Substitutions in a minibinder against a Rhizobium RelE/StbE toxin

The target was an addiction module toxin of the RelE/StbE family from Rhizobium.

Target sequence: MKLLWSAKAASDRKRAIQFIADKNVGAAIGQLDEIERQTDFLIDQPEIGRPGRIDGTRELVISRTSLIVIYRVRQKLKQVEILRLVHGAQKWPPKS

Starting binder sequence: MHPSPASLLAHRVLGLAKAKKGEFKAANEIIDHMLDIGEKQGELKPLVDEDVKEIRAEIKKNQ

Predicted structure:
């Protein structure tokens, strides 16, 4: 399967990583490495995340971080699309 | 290895940190590597150019 980061998810990742880097650069690099390593598992095992709070989505908790990847599996397109990256303390889904 | 948007983000984080500490040689070396990424992967070039501009501004601020 292909792994794709939506524009919104890429922005979420940049913002989250910069927030951490403002406090601890080494921690920011380490968490970015964890995000990359663990989301790569979705290429071959797209079902490892839990069913998401929004219908049609799944959630992958990124171990050793407080971050959660929100994604969907587009089986017919052979794609895993990362939709958002949120902090575990962040309210999800946002109020409509 | 083949650079990615995440790898570019790591370079941005490190480049800004070096610039803030006054380690200008190290910051410029990171910039050079980022520019090489943009030349090898043209789809990343707009992101590279934006991030390099920010690191250069940080260097100037701390000179």
């Amino acid at each position: 399967m292909k792994l794709l980061w939506s524009a919104k998810a890429a922005s979420d990742r940049k913002r989250a990583i910069q927030f951490i880097a403002d406090k601890n650069v080494g921690a920011a690099i380490g968490q970015l490495d964890e995000i990359e390593r663990q989301t790569d598992f979705l290429i071959d095992q797209p079902e490892i995340g839990r069913p998401g709070r929004i219908d049609g989505t799944r959630e992958l908790v990124i171990s050793r971080t407080s971050l959660i990847v929100i994604y969907r599996v587009r089986q017919k397109l052979k794609q895993v699309e990362i939709l958002r990256l949120v902090h575990g303390a962040q309210k999800w889904p946002p109020k409509s | 290895m083949h650079p990615s948007p995440a790898s570019l983000l790591a370079h941005r984080v490190l480049g800004l940190a070096k610039a803030k500490k006054g380690e200008f040689k190290a910051a410029n070396e990171i910039i050079d590597h980022m520019l090489d990424i943009g030349e090898k992967q043209g789809e990343l070039k707009p992101l590279v150019d934006e991030d390099v501009k920010e690191i250069r501004a940080e260097i100037k601020k701390n000179q």

All structures and effects on binding described here were predicted by computation rather than measured.

The first variant combined Val13Tyr in the binder's first helix with Asp51Trp in its third, and was a poorer predicted binder than the starting design. Both substitutions introduced large aromatic rings, and the second also removed a negative charge. Neither design could be placed reliably on the target, so no contact could account for the difference. The starting design remained the reference, meaning the best design so far, on which each new variant was built and against which it was judged.

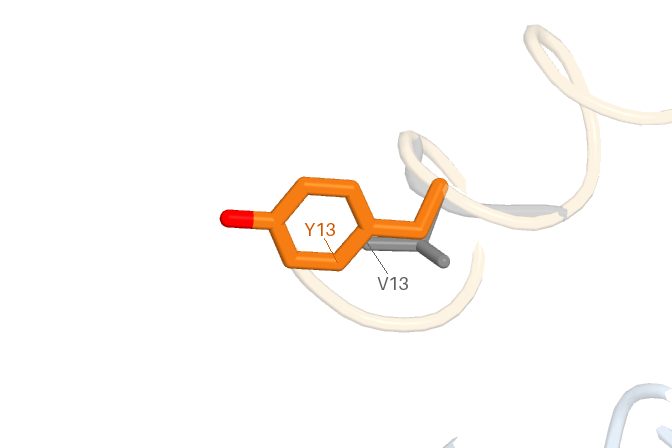
Val13Tyr is shown with the old binder laid onto the new pose, the old side chain in gray and the new in orange, and no target residue (blue in the close-ups) near enough to be drawn. In every panel, a dashed line is a polar contact in that particular model; some don't hold up in repeat predictions, and the text doesn't count them.

Val13Phe, made alone, was predicted to weaken binding. An aromatic ring in place of the small, branched valine was thus unfavorable even with Asp51 intact. The binding mode was again uncertain, leaving the structural cause unknown.

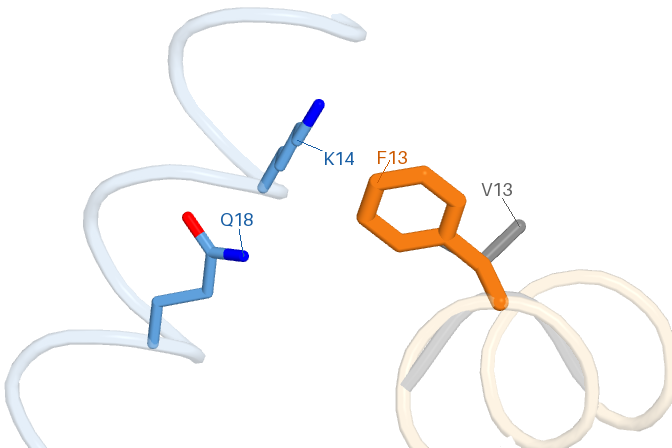
Val13Phe is shown with target Lys14 and Gln18, the old binder laid onto the new pose.

Ala10Lys in the first helix, together with Asp51Glu in the third, was predicted to strengthen binding greatly. The binder now took up a well-defined position against a helical surface of the target. Its Lys10 lay against target Ile29 and formed a salt bridge with target Asp33, while its Glu51 paired with target Lys14. Lysine plausibly suited this site because it offers a hydrocarbon stem to the isoleucine and a charged tip to the aspartate, which alanine is too short and too nonpolar to do. Glutamate kept the charge of aspartate and added one methylene group of reach. Neither substitution could be credited alone, and both were carried forward in the new reference.

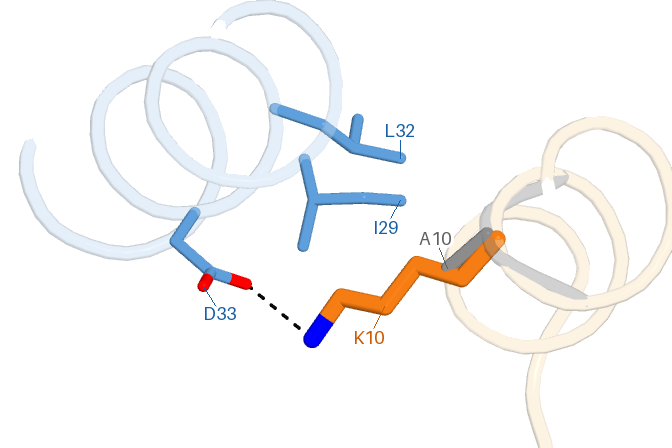
Ala10Lys is shown with target Ile29, Leu32 and Asp33.

The variant carrying Leu9Gly and Glu54Asp was a much poorer predicted binder. In the first helix, Leu9 had nestled among target Arg13, Lys14, Ile17 and Leu32, whereas glycine only grazed Leu32. In the third, Asp54 formed a salt bridge with target Lys14, which Glu54 had scarcely reached, but the bridge from binder Glu51 was lost. Binder Val13 also left target Ala21, while Lys10 gained contact with target Leu32. Loss of the leucine's packing, perhaps compounded by glycine's low helix propensity, was a likely cause, although the two substitutions were not separated.

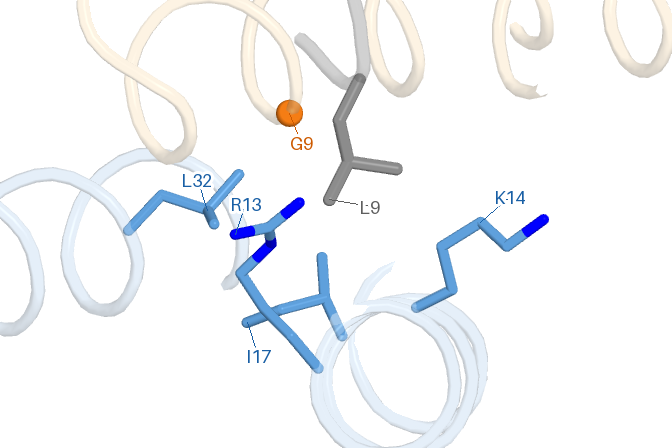
Leu9Gly is shown with target Arg13, Lys14, Ile17 and Leu32.

Leu9Asp on its own was predicted to weaken binding sharply. The aspartate formed a salt bridge with target Arg13 and still touched Leu32, but no longer packed against Lys14 or Ile17. Once more, binder Val13 lost target Ala21 and binder Lys10 picked up target Leu32. Despite the nearby positive charges, this site appeared to favor a hydrophobic side chain, and an ion pair did not make up for its removal.

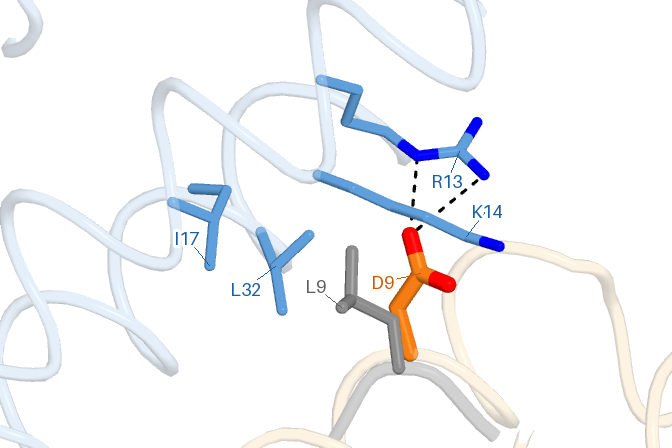
Leu9Asp is shown with target Arg13, Lys14, Ile17 and Leu32.

Combining Lys10Ala with Glu51Tyr gave a far poorer predicted binder. The substitutions removed the charges that had paired with target Asp33 and Lys14, along with the lysine stem beside target Ile29, and the binder no longer had a dependable placement. This supported the idea that positions 10 and 51 helped to orient it, without showing which mattered more.

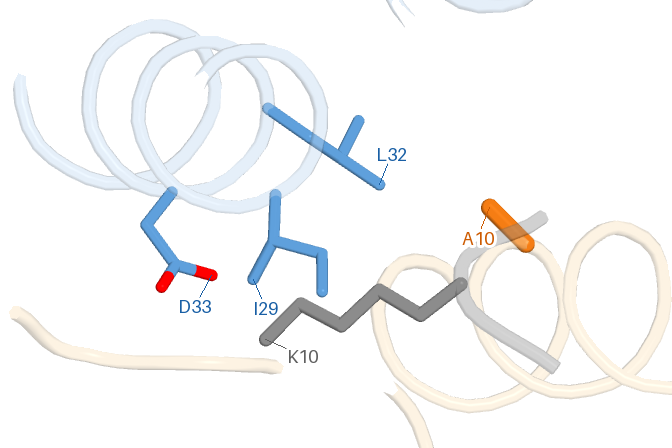
Lys10Ala is shown with target Ile29, Leu32 and Asp33.

Leu9Pro and Leu14Asp, both in the first helix, were together predicted to weaken binding severely. In the reference, Leu9 filled the site around target Ile17 and Leu32, whereas Leu14 only brushed target Val25. The variant yielded no reliable complex. Proline lacks the backbone amide hydrogen needed for helical hydrogen bonding and may have distorted the helix, while aspartate would have brought a charge toward a nonpolar surface. Either could have contributed.

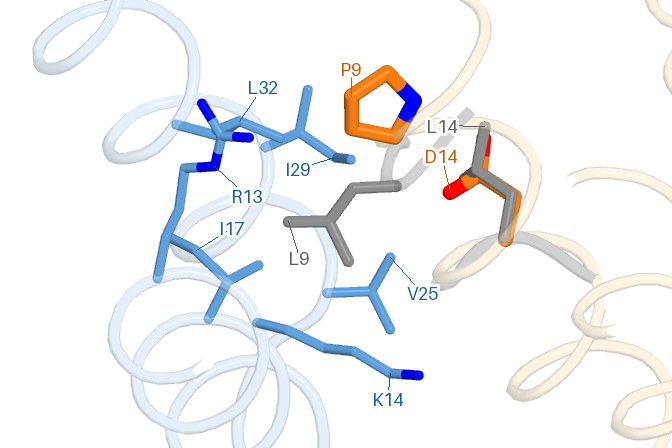
Leu9Pro and Leu14Asp are shown with target Arg13, Lys14, Ile17, Val25, Ile29 and Leu32, the variant laid onto the earlier design's pose.

The Val13Met variant was a much poorer predicted binder. Valine had rested against target Ala21 and Ile29, and methionine kept those neighbors while also reaching Ile17 and Ala28. The contacts therefore did not explain the result. Taken with the earlier aromatic substitutions, it suggested that position 13 was best served by a compact side chain, and that touching more of the target need not mean a better fit.

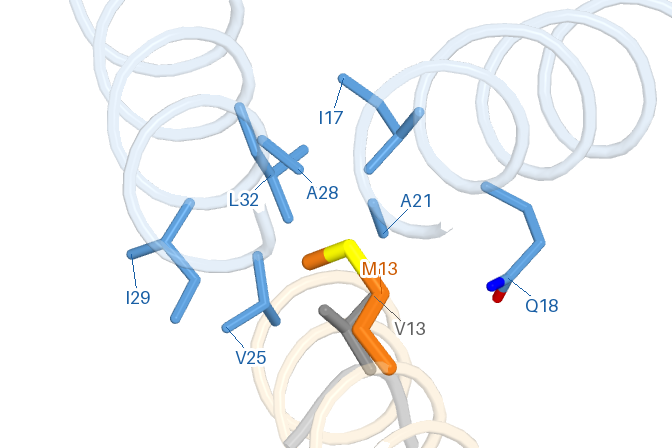
Val13Met is shown with target Ile17, Gln18, Ala21, Val25, Ala28, Ile29 and Leu32.

Lys10Trp with Val13His was predicted to weaken binding greatly, and left the binder's position uncertain. Tryptophan could not replace the lysine's salt bridge to target Asp33, and histidine put a larger, more polar ring where valine had met target Ala21 and Ile29. Both were plausible liabilities, but their separate effects were unresolved.

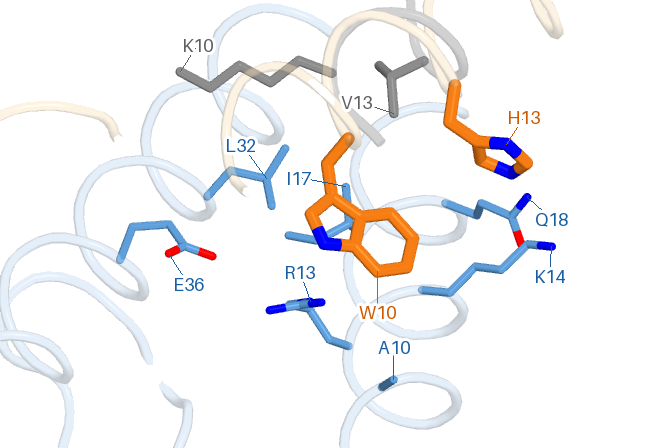
Lys10Trp and Val13His are shown with target Ala10, Arg13, Lys14, Ile17, Gln18, Leu32 and Glu36.

Leu8Ile, in the first helix, produced a better predicted binder. Neither leucine nor isoleucine made persistent contact with the target, so contacts at this position offered no explanation. Moving the side chain's branch point closer to the backbone may have adjusted the helix next to Leu9, although this was conjecture. The variant became the reference, carrying Ile8 forward with Lys10 and Glu51.

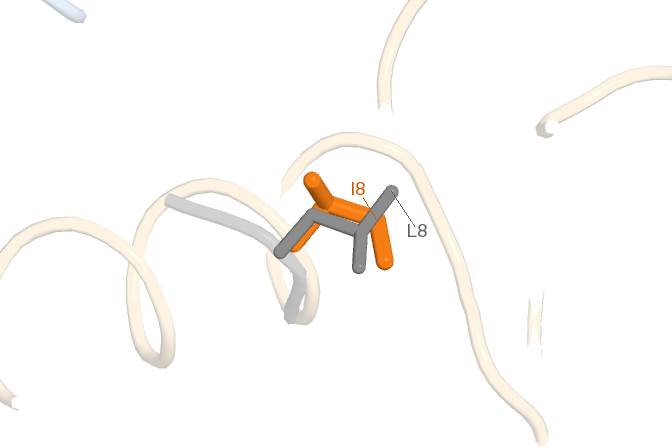
Leu8Ile is shown with no target residue near enough to be drawn.

Arg12Tyr, also in the first helix, was predicted to weaken binding. Arginine had lain along target Lys14, despite their shared positive charge, and had formed a hydrogen bond with target Gln18. Tyrosine removed the like-charge pairing, kept the hydrogen bond and rested against both residues, so the local contacts gave no clear reason for the decline. Binder Val13, however, lost its contact with target Ile29, which hinted that accommodating the ring had a cost nearby.

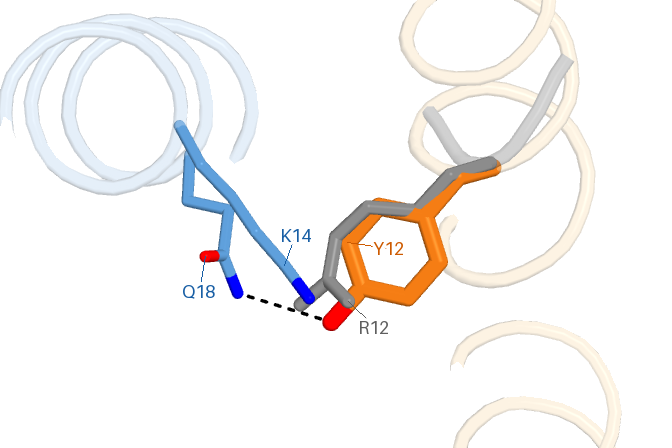
Arg12Tyr is shown with target Lys14 and Gln18.

With Leu9Lys, the design became a far poorer predicted binder. No trustworthy binding mode remained, probably because a positive charge now faced target Arg13 and Lys14 in a site lined by Ile17 and Leu32. Charges of either sign had thus fared badly at binder position 9, consistent with a need for nonpolar packing.

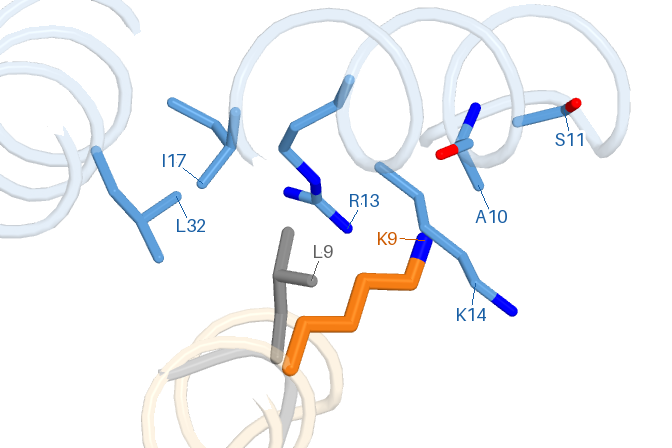
Leu9Lys is shown with target Ala10, Ser11, Arg13, Lys14, Ile17 and Leu32, the variant laid onto the earlier design's pose.

Asn28Glu, in the binder's second helix, left predicted binding essentially unchanged. Neither side chain engaged the target consistently, which probably explained why the added negative charge mattered so little. The substitution was not retained.

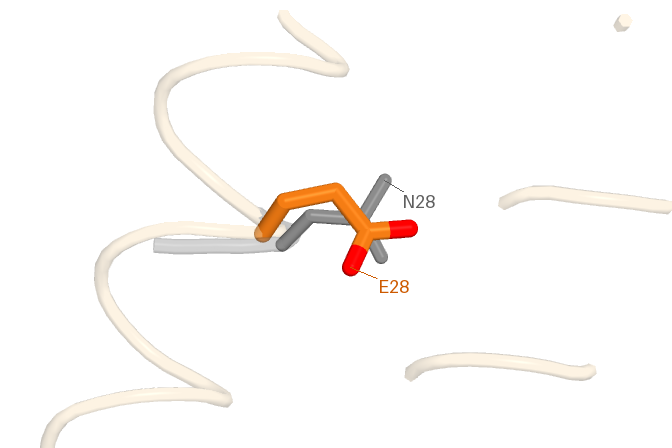
Asn28Glu is shown with no target residue near enough to be drawn.

Arg12Asp was predicted to weaken binding substantially. An acid might have seemed a natural partner for target Lys14, but the short aspartate formed no salt bridge with it and lost the packing that arginine had provided. Only the hydrogen bond to target Gln18 remained. Reach and side-chain packing therefore appeared to count for more here than complementary charge.

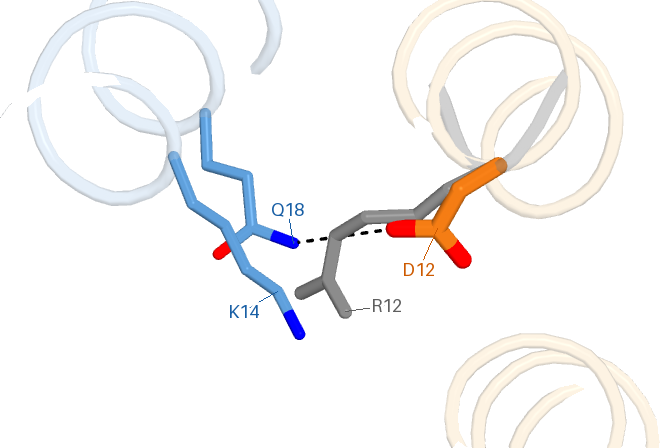
Arg12Asp is shown with target Lys14 and Gln18.

The Leu14Phe variant was predicted to bind about as well as the reference, in which Leu14 now lay against target Ile29. Phenylalanine kept that contact and extended to target Val25, which binder Val13 also came to touch. This part of the first helix evidently had room for a larger hydrophobic group, but the extra contact brought no clear benefit, and leucine was kept.

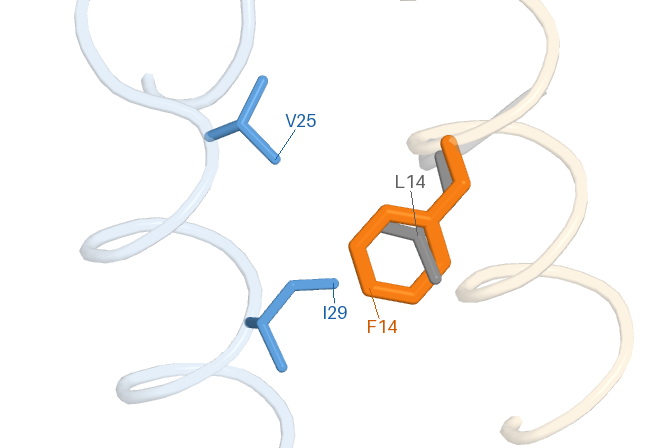
Leu14Phe is shown with target Val25 and Ile29.

Glu51Arg gave a much poorer predicted binder. The salt bridge to target Lys14 was replaced by a close approach of positive charges. The changes extended to the first helix, where Leu9 lost target Lys14 and Ile17, and Val13 lost target Ala21. A new hydrogen bond from binder Ser4 to target Glu36 and contact between binder Lys10 and target Leu32 did not compensate. The acid at position 51 thus seemed to help keep the hydrophobic face seated.

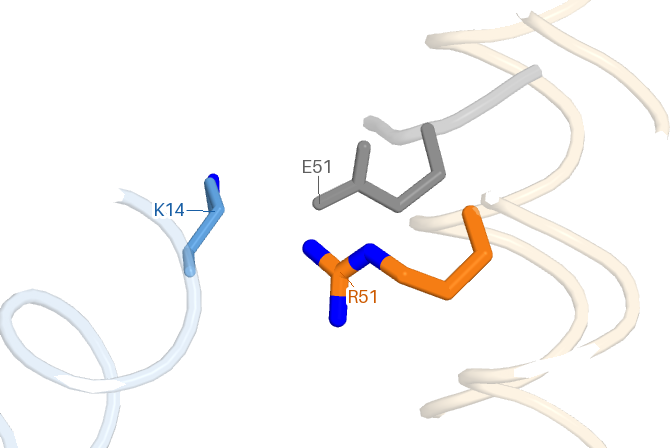
Glu51Arg is shown with target Lys14.

Lys10Tyr and Arg12Lys together were predicted to weaken binding greatly, and the complex could no longer be modelled with confidence. Tyrosine removed the charge that had paired with target Asp33. Lysine preserved the charge at position 12, but is shorter than arginine and has fewer ways to donate a hydrogen bond to target Gln18. Every variant that replaced Lys10 had lost its defined placement, although each also carried a second substitution.

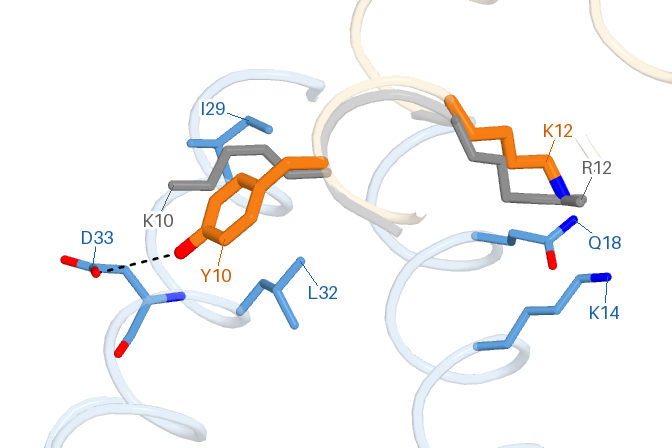
Lys10Tyr and Arg12Lys are shown with target Lys14, Gln18, Ile29, Leu32 and Asp33.

The pairing of Arg12Pro with Glu54Lys made a far poorer predicted binder, with no settled position on the target. Proline removed the side chain that had met target Lys14 and Gln18, and probably strained the first helix. Binder Glu54 formed a salt bridge with target Lys14 in this reference, so lysine would be expected to turn an attraction into a repulsion. The loss could not be assigned to either change alone.

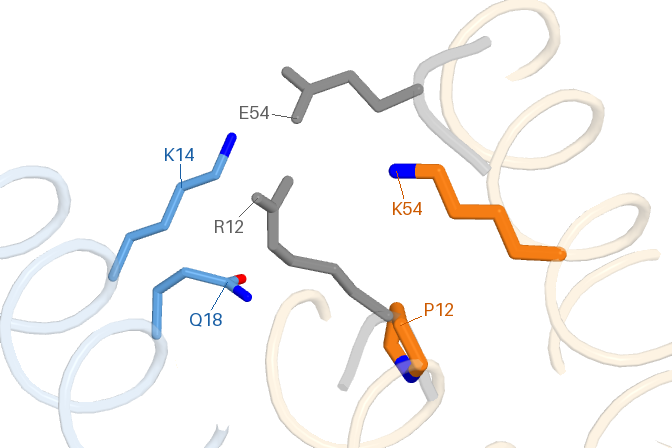
Arg12Pro and Glu54Lys are shown with target Lys14 and Gln18.

Arg12Thr was predicted to weaken binding. The short threonine made only glancing contact with target Gln18, giving up both the hydrogen bond and the packing against target Lys14. Binder Val13 also lost target Ala21, and binder Leu14 lost target Ile29. This again suggested that arginine helped to seat the helix, although the contacts did not explain why threonine cost less than aspartate.

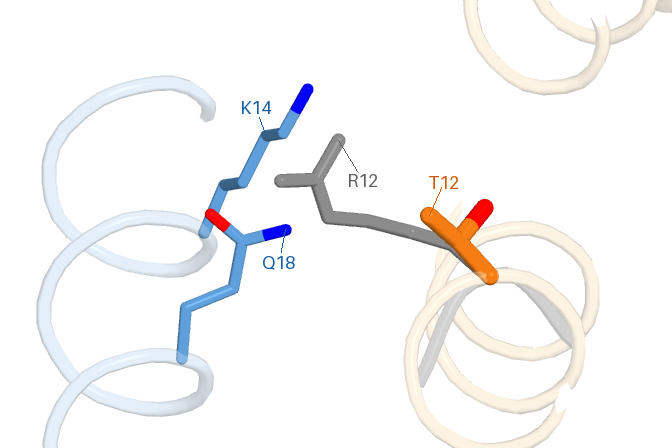
Arg12Thr is shown with target Lys14 and Gln18.

The best design overall carried Leu8Ile, Ala10Lys and Asp51Glu. It was a far better predicted binder than the starting design, and its interface was modelled with confidence.

Final binder sequence: MHPSPASILKHRVLGLAKAKKGEFKAANEIIDHMLDIGEKQGELKPLVDEEVKEIRAEIKKNQ

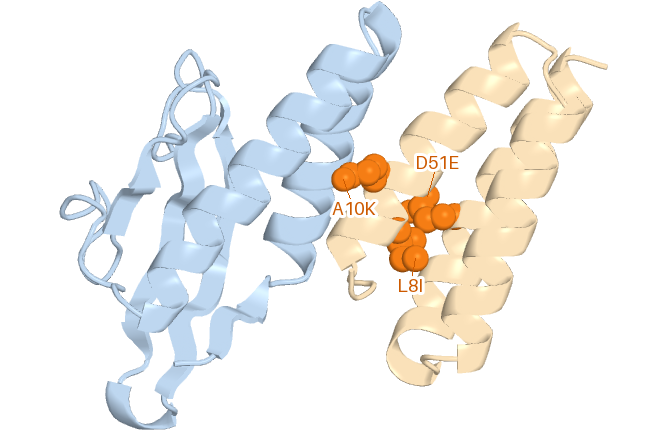
The final complex is shown with the target in pale blue, the binder in pale orange and the side chains introduced by Leu8Ile, Ala10Lys and Asp51Glu as orange spheres.

Against this target, the predictions favored a first helix with a closely fitted hydrophobic face. Leucine at binder position 9 occupied the site formed by target Arg13, Lys14, Ile17 and Leu32, and a compact valine at 13 met target Ala21 and Ile29. Position 14 accepted either leucine or phenylalanine against target Ile29, and isoleucine was preferred to leucine at 8 despite making no lasting contact. Around this face, the predictions favored long, charged side chains: lysine at 10 for target Asp33, arginine at 12 to lie along target Lys14 and hydrogen-bond to Gln18, and glutamates at 51 and 54 in the third helix to pair with target Lys14. Of those acids, only Glu51 was changed in isolation. Binder Ala6 also touched target Glu36, and binder Lys20 formed a salt bridge with target Asp22, but neither position was varied.

The predictions disfavored charge at position 9, added bulk at 13, short or aromatic replacements at 12 and a positive charge at 51. Variants that removed Lys10, reversed the charge at 54 or put glycine or proline into the contacting helix also fared badly, although always with another substitution present. A new salt bridge or a wider spread of contacts was not in itself enough to improve predicted binding, and the favored designs kept the packing of Leu9 and Val13 together with the charge pairs around it.